Nanobody design against the DRBM domain of ribonuclease 3

The most distinctive residue of this site is a lysine at the start of a helix, ringed by aspartates from the starting nanobody. It belongs to the target, the double-stranded RNA-binding (DRBM) domain of ribonuclease 3 from Streptococcus agalactiae serotype V. All structures and binding effects here are computed rather than measured, so they may be mistaken.

Target sequence: DYKTSLQELLQSHGDVKIDYQVTNESGPAHAKEFEVTVSVNQENLSQGIGRSKKAAEQDAAKNALATLQ

Starting nanobody: EVQLVESGGGVVQPGRSLRLSCAASGFTFDDYVMHWVRQAPGKGLEWIGNIDDDGDTDYNPSLKSLVTISRDDSTNTLYLQMNSLRAEDTAIYYCARPDPFSEDPDPFGNLDYWGKGTLVTVSS

Computed backbone of the complex, before any changes:
Amino acid sequence: DYKTSLQELLQSHGDVKIDYQVTNESGPAHAKEFEVTVSVNQENLSQGIGRSKKAAEQDAAKNALATLQ
Amino acid sequence: EVQLVESGGGVVQPGRSLRLSCAASGFTFDDYVMHWVRQAPGKGLEWIGNIDDDGDTDYNPSLKSLVTISRDDSTNTLYLQMNSLRAEDTAIYYCARPDPFSEDPDPFGNLDYWGKGTLVTVSS
Repeated sequence: DYKTSLQELLQSHGDVKIDYQVTNESGPAHAKEFEVTVSVNQENLSQGIGRSKKAAEQDAAKNALATLQ
Repeated sequence: EVQLVESGGGVVQPGRSLRLSCAASGFTFDDYVMHWVRQAPGKGLEWIGNIDDDGDTDYNPSLKSLVTISRDDSTNTLYLQMNSLRAEDTAIYYCARPDPFSEDPDPFGNLDYWGKGTLVTVSS
């Protein structure tokens, strides 16, 4: 679970506030794609996309982990 | 294995209401956008609407006033409430789950798992 892995990595460096926000929805109503931005202490860290909001959150966490490692 | 089983269909009189259910198993239901689709006799597929993993709905504009989609993630059940039914609403009703990895712009091309359908007949 990428969201859990990201939280564990960031918490090893201190007390952090991780936030996921839907920052875009695109495509026709029957085939929407969601974009989620993950931020740490109110600073944007990475973005992800998915066909559900939860899938986009996992993708954002995956991309954030790739950036930090 | 992924399974979707619709129920609640039958013969109803015009003007009546009907609620269909879709029991889901074999996957994490609350992570998915779920869809309802119907097919009238001799016609093509018609998208009814969907409900996302936060409970937000989108509907076919031509059906928006007649239908309400809801979900109960604690029972893995998708619902379709239909009101003021008309003869043209006679159809097989399917619930469907999208493929989370599909990038097909065709809305029906992204729906990889379908139930067997439940028949609704609106007749006097």

Numbering is sequential along each chain and follows no antibody scheme. The lysine is target Lys53, salt-bridged to Asp52, Asp54 and Asp56 in the binder's CDR2. Beside it, target Lys54 pairs with CDR1's Asp30 and Asp31, while the target loop carrying Ala29 and His30 rests against framework Trp47. Each step makes replacements in the baseline, meaning the best binder so far.

Step 1. Asn50Tyr/Asp58Ser gives a predicted loss. In the baseline's CDR2, Asn50 hydrogen-bonds to the backbone of target Ala29, while Asp58 lies against that alanine and pairs with target Lys32. The variant cannot be placed reliably on the target, so its contacts are unknown. Plausibly tyrosine crowds the loop, or serine gives up the charge pair without offering anything in return.

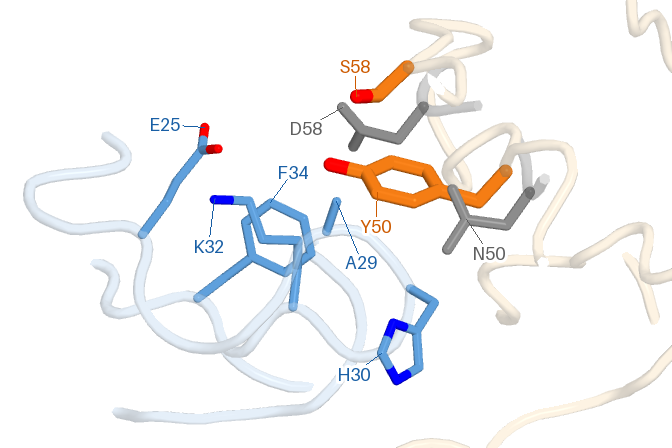
Asn50Tyr/Asp58Ser near target Ala29, His30 and Lys32, with old side chains gray, new ones orange and target residues blue. The close-ups each come from a single predicted structure, whose polar contacts are dashed; some don't hold up in repeat predictions, and the text doesn't count them.

Step 2. With Val33Trp/Asp58Tyr, computed binding goes down. Val33 in CDR1 normally sits against target Ser52, and tryptophan asks for far more room. Tyrosine also removes the charge that pairs with target Lys32. No dependable complex emerges to show which replacement matters.

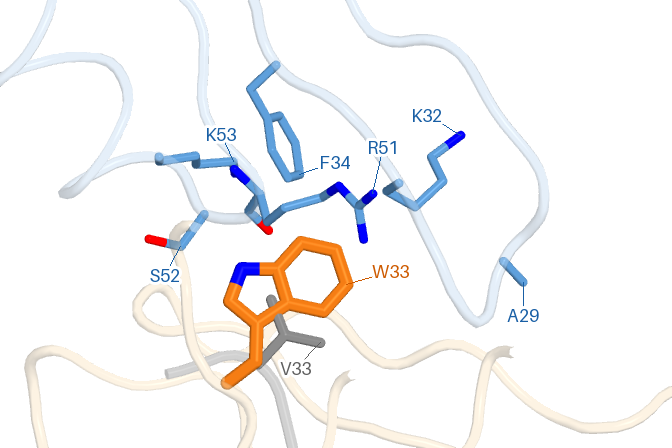
Val33Trp beside target Phe34, Arg51, Ser52 and Lys53.

Step 3. Val33His/Pro107Leu is expected to be a weaker binder. Both replacements alter existing packing: the valine meets target Ser52, and the CDR3 proline meets target His30. The new binding geometry is uncertain, but a polar ring may fit poorly in the valine's space, and losing proline may loosen CDR3.

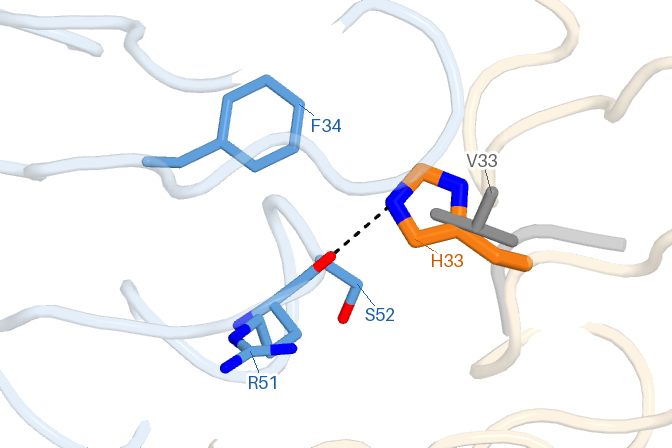
Val33His with target Phe34, Arg51 and Ser52.

Step 4. Asp30Glu/Val33Ile/Glu103Arg/Asn110Tyr lowers computed binding. The CDR1 replacements each add just one carbon, at positions touching target Lys54 and Ser52. In CDR3, Glu103 has no stable partner and Asn110 only grazes target Ala31 and Arg51. Without a trustworthy model of the variant, the contacts leave this result unexplained.

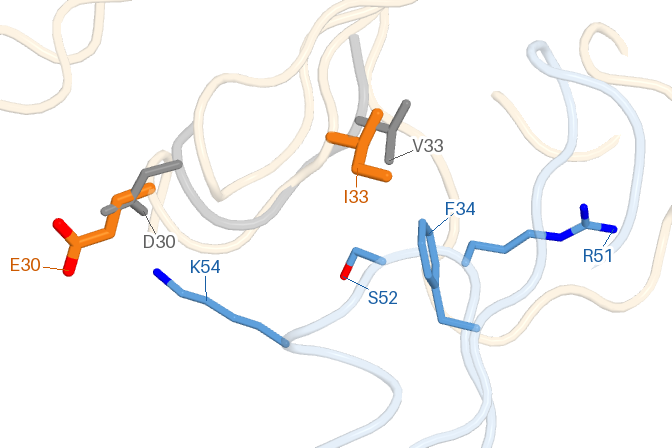
Val33Ile and Asp30Glu near target Ser52 and Lys54.

Step 5. Pro98Leu/Pro105Tyr brings a large predicted gain and becomes the baseline. Neither CDR3 proline makes lasting contact with the target. Now Leu98 rests against target Arg51, and Tyr105 lies against target Ala31 and Arg51 while hydrogen-bonding to target Glu33. Arginine's hydrocarbon stem and flat head offer good surfaces for such side chains. The added contact probably outweighs what binder Asp31 and Asp53 lose at target Ser52, though the credit cannot be divided.

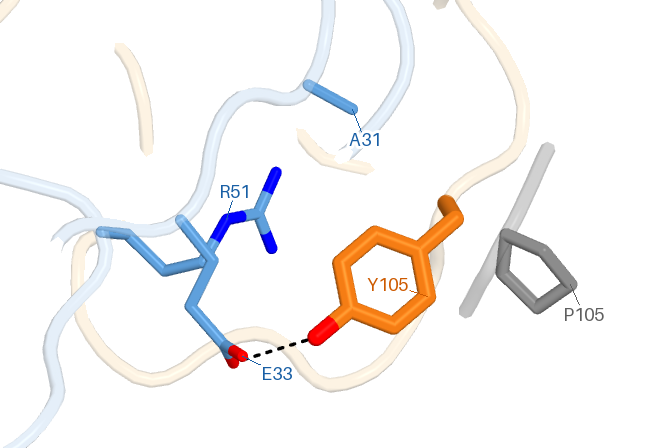
Pro105Tyr with target Ala31, Glu33 and Arg51.

Step 6. Computed binding drops sharply with Val33Ile/Pro100Arg. The baseline has Val33 against target Ser52 and Pro100 just brushing target Arg51, while the variant has no convincing placement. The new arginine could repel the target's or reshape CDR3, and even isoleucine may be too large at binder position 33.

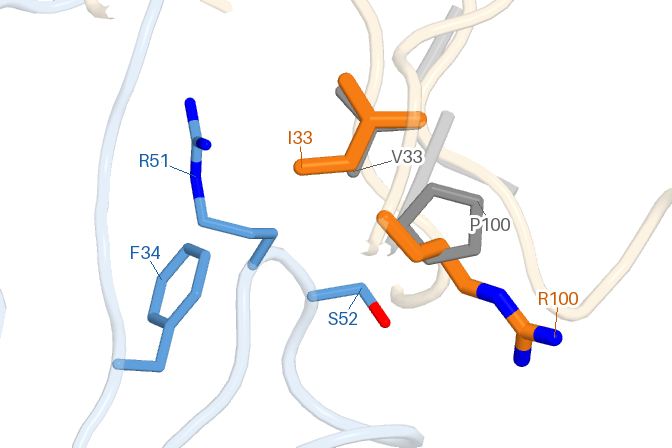
Val33Ile/Pro100Arg near target Phe34, Arg51 and Ser52.

Step 7. Asp30Tyr/Asp54Asn is expected to be a much weaker binder. Beforehand, binder Asp30 has a backbone hydrogen bond to target Lys54, and binder Asp54 lies along target Lys53 in a salt bridge. Asparagine keeps aspartate's size but drops its charge, which is one plausible cause. The variant's complex is too uncertain to confirm that or to clear the tyrosine.

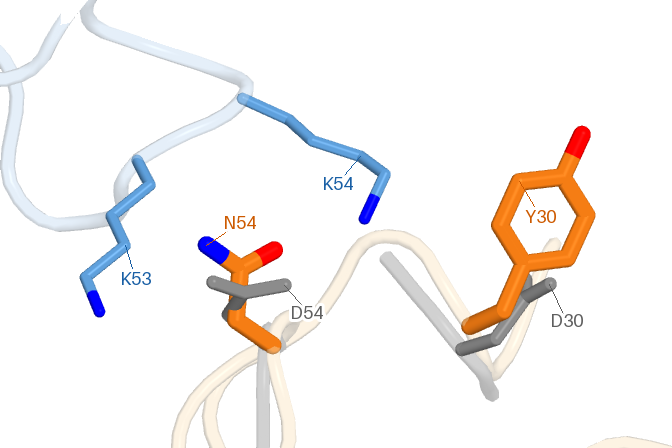
Asp30Tyr/Asp54Asn beside target Lys53 and Lys54.

Step 8. For Asp31Tyr/Asp58Glu/Pro107Tyr/Asn110Trp, the result is a predicted loss. Tyr31 trades the salt bridge with target Lys54 for hydrogen bonds to target Ser52 and Gln58, while Glu58 preserves the aspartate's contacts. Position 107 lets go of target His30, which Trp110 now touches, and binder Tyr105 loses its bond to target Glu33. The new contacts apparently fail to repay the old ones.

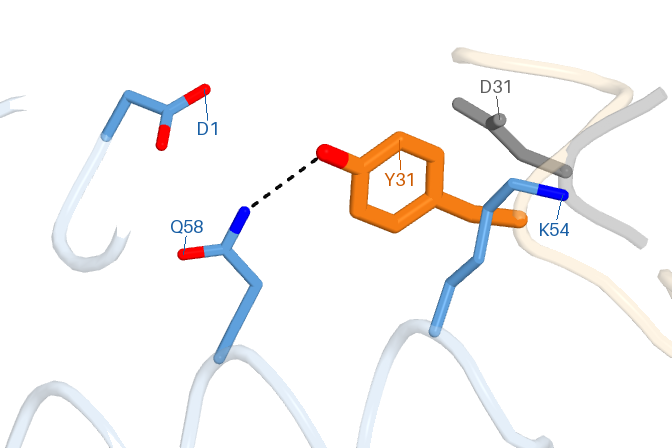
Asp31Tyr with target Lys54 and Gln58.

Step 9. Asp30Ser/Asp53Glu/Asp58Tyr/Leu98Phe leaves computed binding about level, so the baseline stays. Glu53 retains the bonds to the backbone of target Lys53 and Lys54, and Phe98 still meets target Arg51. Tyr58 exchanges the salt bridge to target Lys32 for a hydrogen bond to target Glu25. Ser30 disengages, and binder Val33, His35 and Asp52 lose some packing, so gains and losses may cancel.

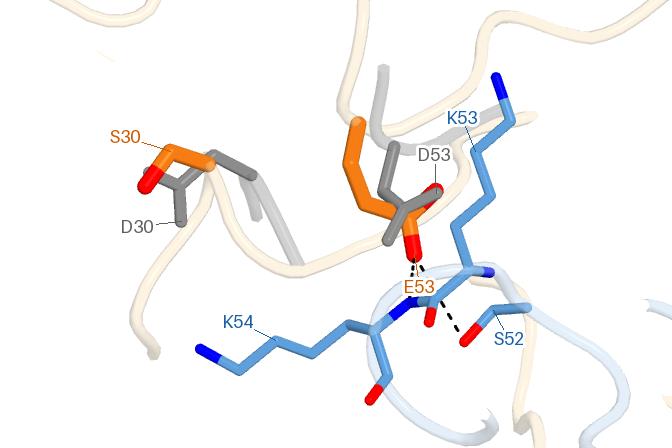
Asp53Glu and Asp30Ser near target Ser52, Lys53 and Lys54.

Step 10. Asp104Ser/Asn110Gly is expected to be a stronger binder and is carried forward. Both original CDR3 residues only skim the target. Ser104 now makes a backbone hydrogen bond to target Arg51, and neighboring Tyr105 gains one to target His30, although binder His35, Asp52 and Asp53 shed some packing. Gly110 has no lasting contact, so the smaller residues may work by letting the loop settle differently.

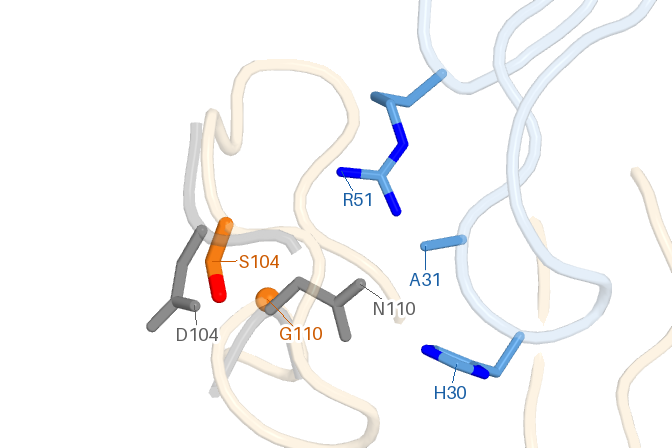
Asp104Ser/Asn110Gly with target His30, Ala31 and Arg51.

Step 11. Under Asp58Val/Tyr105Phe, computed binding falls. Val58 still touches target Ala29 but cannot pair with target Lys32. Phe105 keeps the backbone bond to target His30 and reaches target Pro28, yet leaves target Arg51 and lacks the hydroxyl for target Glu33. Each replacement removes a polar interaction, and either could account for the loss.

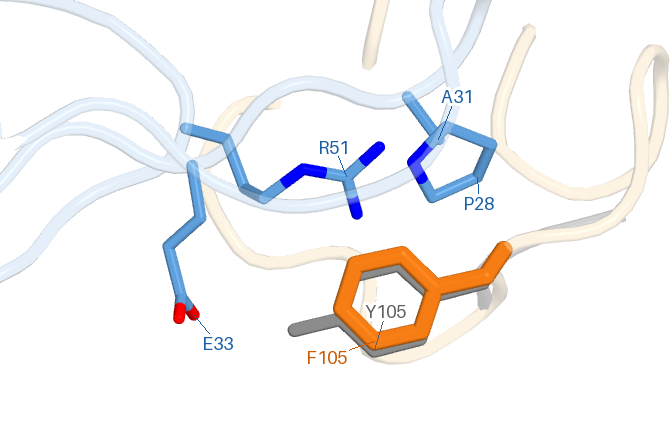
Tyr105Phe among target Pro28, Ala31, Glu33 and Arg51.

Step 12. Val33Thr/Asp53Glu/Asp58Asn/Tyr105Pro produces a large predicted loss. Proline, which has no backbone NH, gives up the tyrosine's packing and its bonds to target His30 and Glu33. Thr33 hardly reaches target Ser52, Glu53 misses the backbone of target Lys53, and Asn58 forms no salt bridge with target Lys32. With every CDR affected, the cost may well be shared.

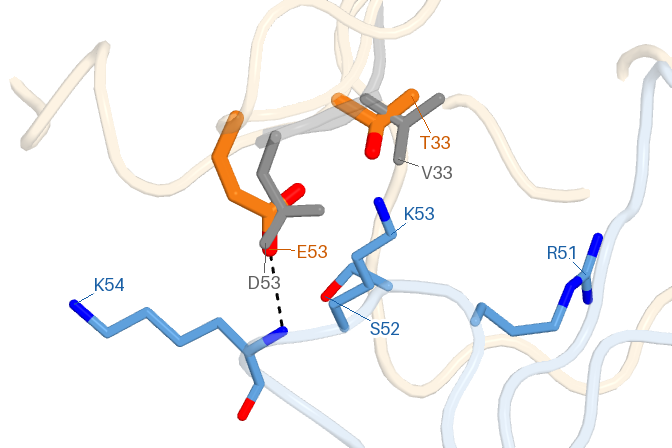
Asp53Glu and Val33Thr near target Ser52, Lys53 and Lys54.

Step 13. Asp53Glu/Tyr105Glu sends computed binding far down. Glu53 still bonds to the backbone of target Lys53 and Lys54, though it loses the aspartate's packing. Glu105 holds none of the tyrosine's contacts, perhaps because target Glu33 repels it. Since Asp53Glu is tolerated in step 9, position 105 is the likelier cause, but it is not tested alone.

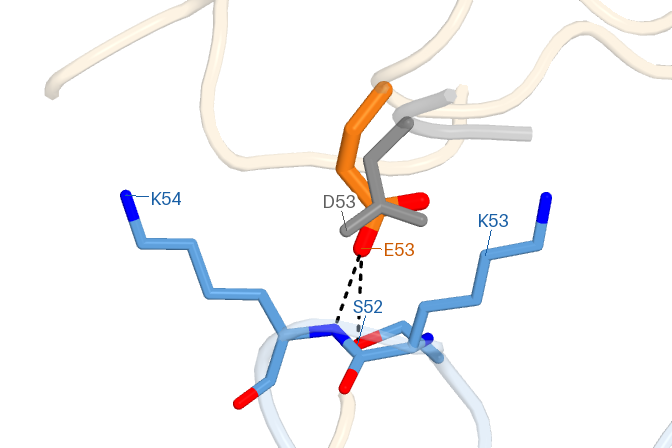
Asp53Glu beside target Ser52, Lys53 and Lys54.

Step 14. The Asp52Glu/Asp56His variant is predicted to bind much more weakly. Both aspartates pair with target Lys53 in the baseline. Glu52 keeps that bridge and also reaches target Lys32 and Phe34, but His56 makes only glancing contact, and binder Asp53 no longer lies against target Lys53. A compact acidic cluster around this lysine seems worth more than extra reach.

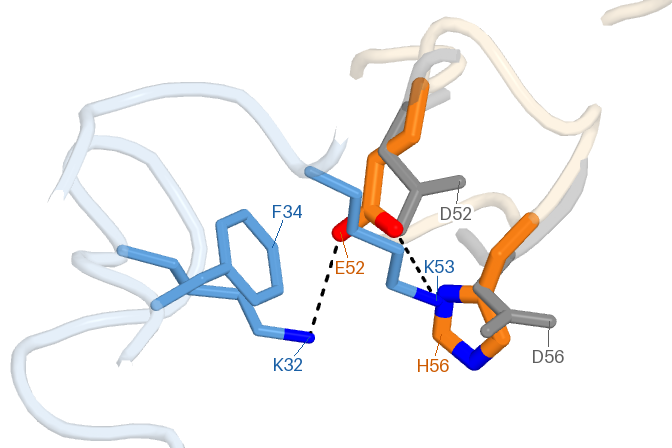
Asp52Glu/Asp56His with target Lys32, Phe34 and Lys53.

Step 15. With Asp30Ser/Asp58Tyr/Glu103Thr/Tyr105Arg, computed binding goes up, making a new baseline. Tyr58 gives up the aspartate's salt bridge but lies across target Ala29 and Lys32 and hydrogen-bonds to target Glu25. Of the tyrosine's contacts, Arg105 keeps only the backbone bond to target His30, and Ser30 and Thr103 scarcely engage. Binder Asp52 regains packing against target Lys53. These contacts only partly explain the gain, and no single replacement can claim it.

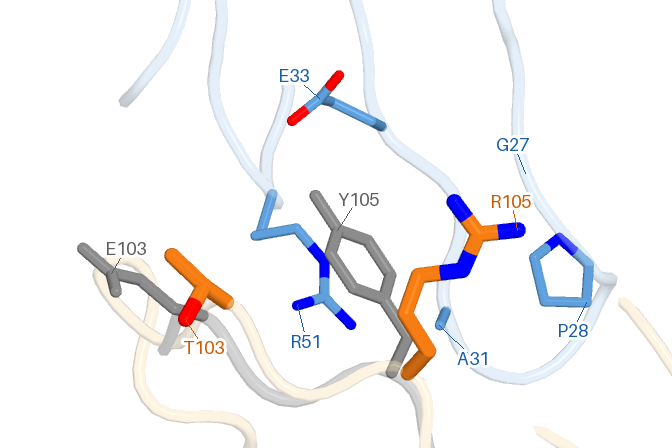
Tyr105Arg and Glu103Thr near target Pro28, Ala31, Glu33 and Arg51.

Step 16. Asp31Asn/Asp52Asn/Asp53Leu/Ser102Leu comes out as a large predicted loss. It neutralizes the binder's Asp31 and Asp52, partners of target Lys54 and Lys53, and removes the Asp53 carboxylate that bonds to their backbone. Ser102, with its backbone bond to target Arg51, changes too. No reliable complex is obtained, but stripping so much acid from a basic patch is a likely explanation.

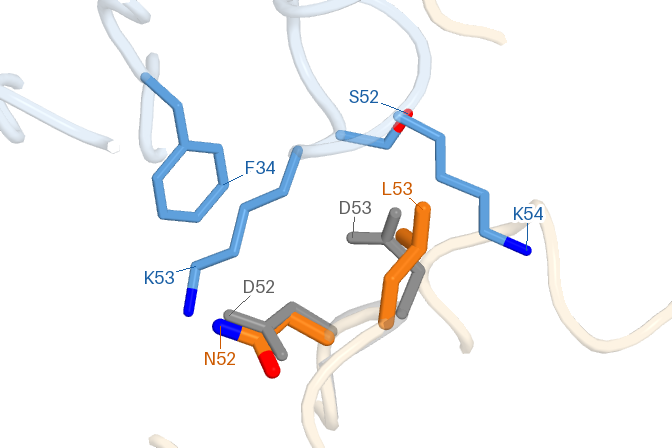
Asp53Leu and Asp52Asn, laid onto the baseline's pose, with target Phe34, Ser52, Lys53 and Lys54.

Step 17. Asp52Glu/Asp53Tyr weakens predicted binding. Glu52 bonds to the backbone of target Lys53 instead of pairing with its charge. Tyr53 reaches target Glu57 but abandons the aspartate's bonds to the target backbone, and binder Leu98 slips off target Arg51. The start of a helix exposes NH groups, which probably suit a carboxylate at binder position 53 better than a ring.

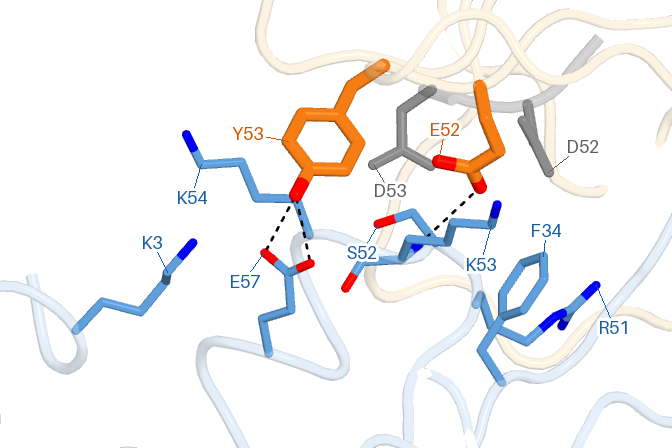
Asp52Glu/Asp53Tyr near target Phe34, Lys53, Lys54 and Glu57.

Step 18. Leu98Trp/Ser102Ile is expected to be a weaker binder. Trp98 adds contact with target Ala31 and a bond to the backbone of target Arg51, while Ile102 preserves the serine's backbone bond. Binder His35 and Pro100 gain packing, but Ser104 and Arg105 lose their backbone bonds to the target. The bulky indole may shift CDR3 out of its better arrangement.

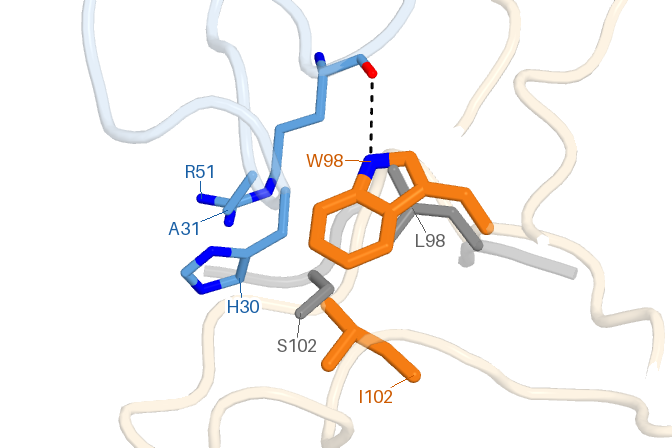
Leu98Trp/Ser102Ile with target His30, Ala31 and Arg51.

The best design overall is the one from step 15, which carries Asp30Ser/Asp58Tyr/Pro98Leu/Glu103Thr/Asp104Ser/Pro105Arg/Asn110Gly. It shows a large predicted gain over the start, with moderate confidence in the modelled interface.

Final nanobody: EVQLVESGGGVVQPGRSLRLSCAASGFTFSDYVMHWVRQAPGKGLEWIGNIDDDGDTYYNPSLKSLVTISRDDSTNTLYLQMNSLRAEDTAIYYCARLDPFSTSRDPFGGLDYWGKGTLVTVSS

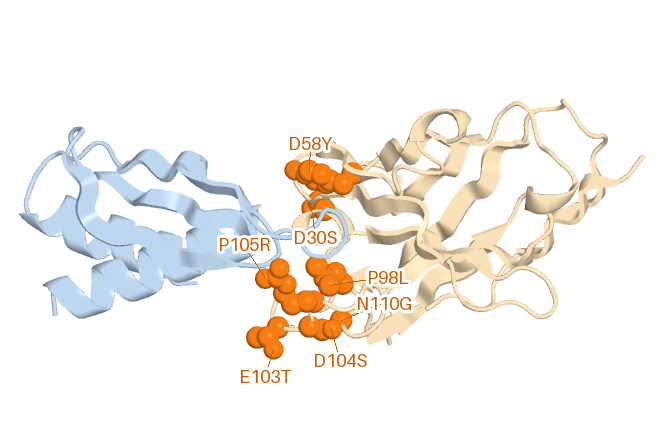
The whole final complex, with the target pale blue, the binder pale orange and side chains that differ from the start as orange spheres.

For this target, the predictions favor short acidic side chains facing the helix lysines. That means binder Asp52, Asp54 and Asp56 around target Lys53, binder Asp31 on target Lys54, and binder Asp53 against the backbone of both. Along the target's Ala29 and His30 loop, the favored designs keep binder Trp47, Asn50 and Pro107. Binder position 58 seems to need both packing and a polar partner, as with aspartate to target Lys32 or tyrosine to target Glu25.

In CDR3, the predictions favor a medium-sized hydrophobic residue at 98 against target Arg51, and a loop shape that lets 102, 104 and 105 make backbone hydrogen bonds to target Arg51 and His30. Tyrosine and arginine at 105 appear in predicted gains, whereas phenylalanine, proline and glutamate appear in losses. The results argue against replacing binder Val33, neutralizing the acidic cluster, or adding bulk that costs existing hydrogen bonds. Because every step combines replacements, each of these single-position preferences remains an inference.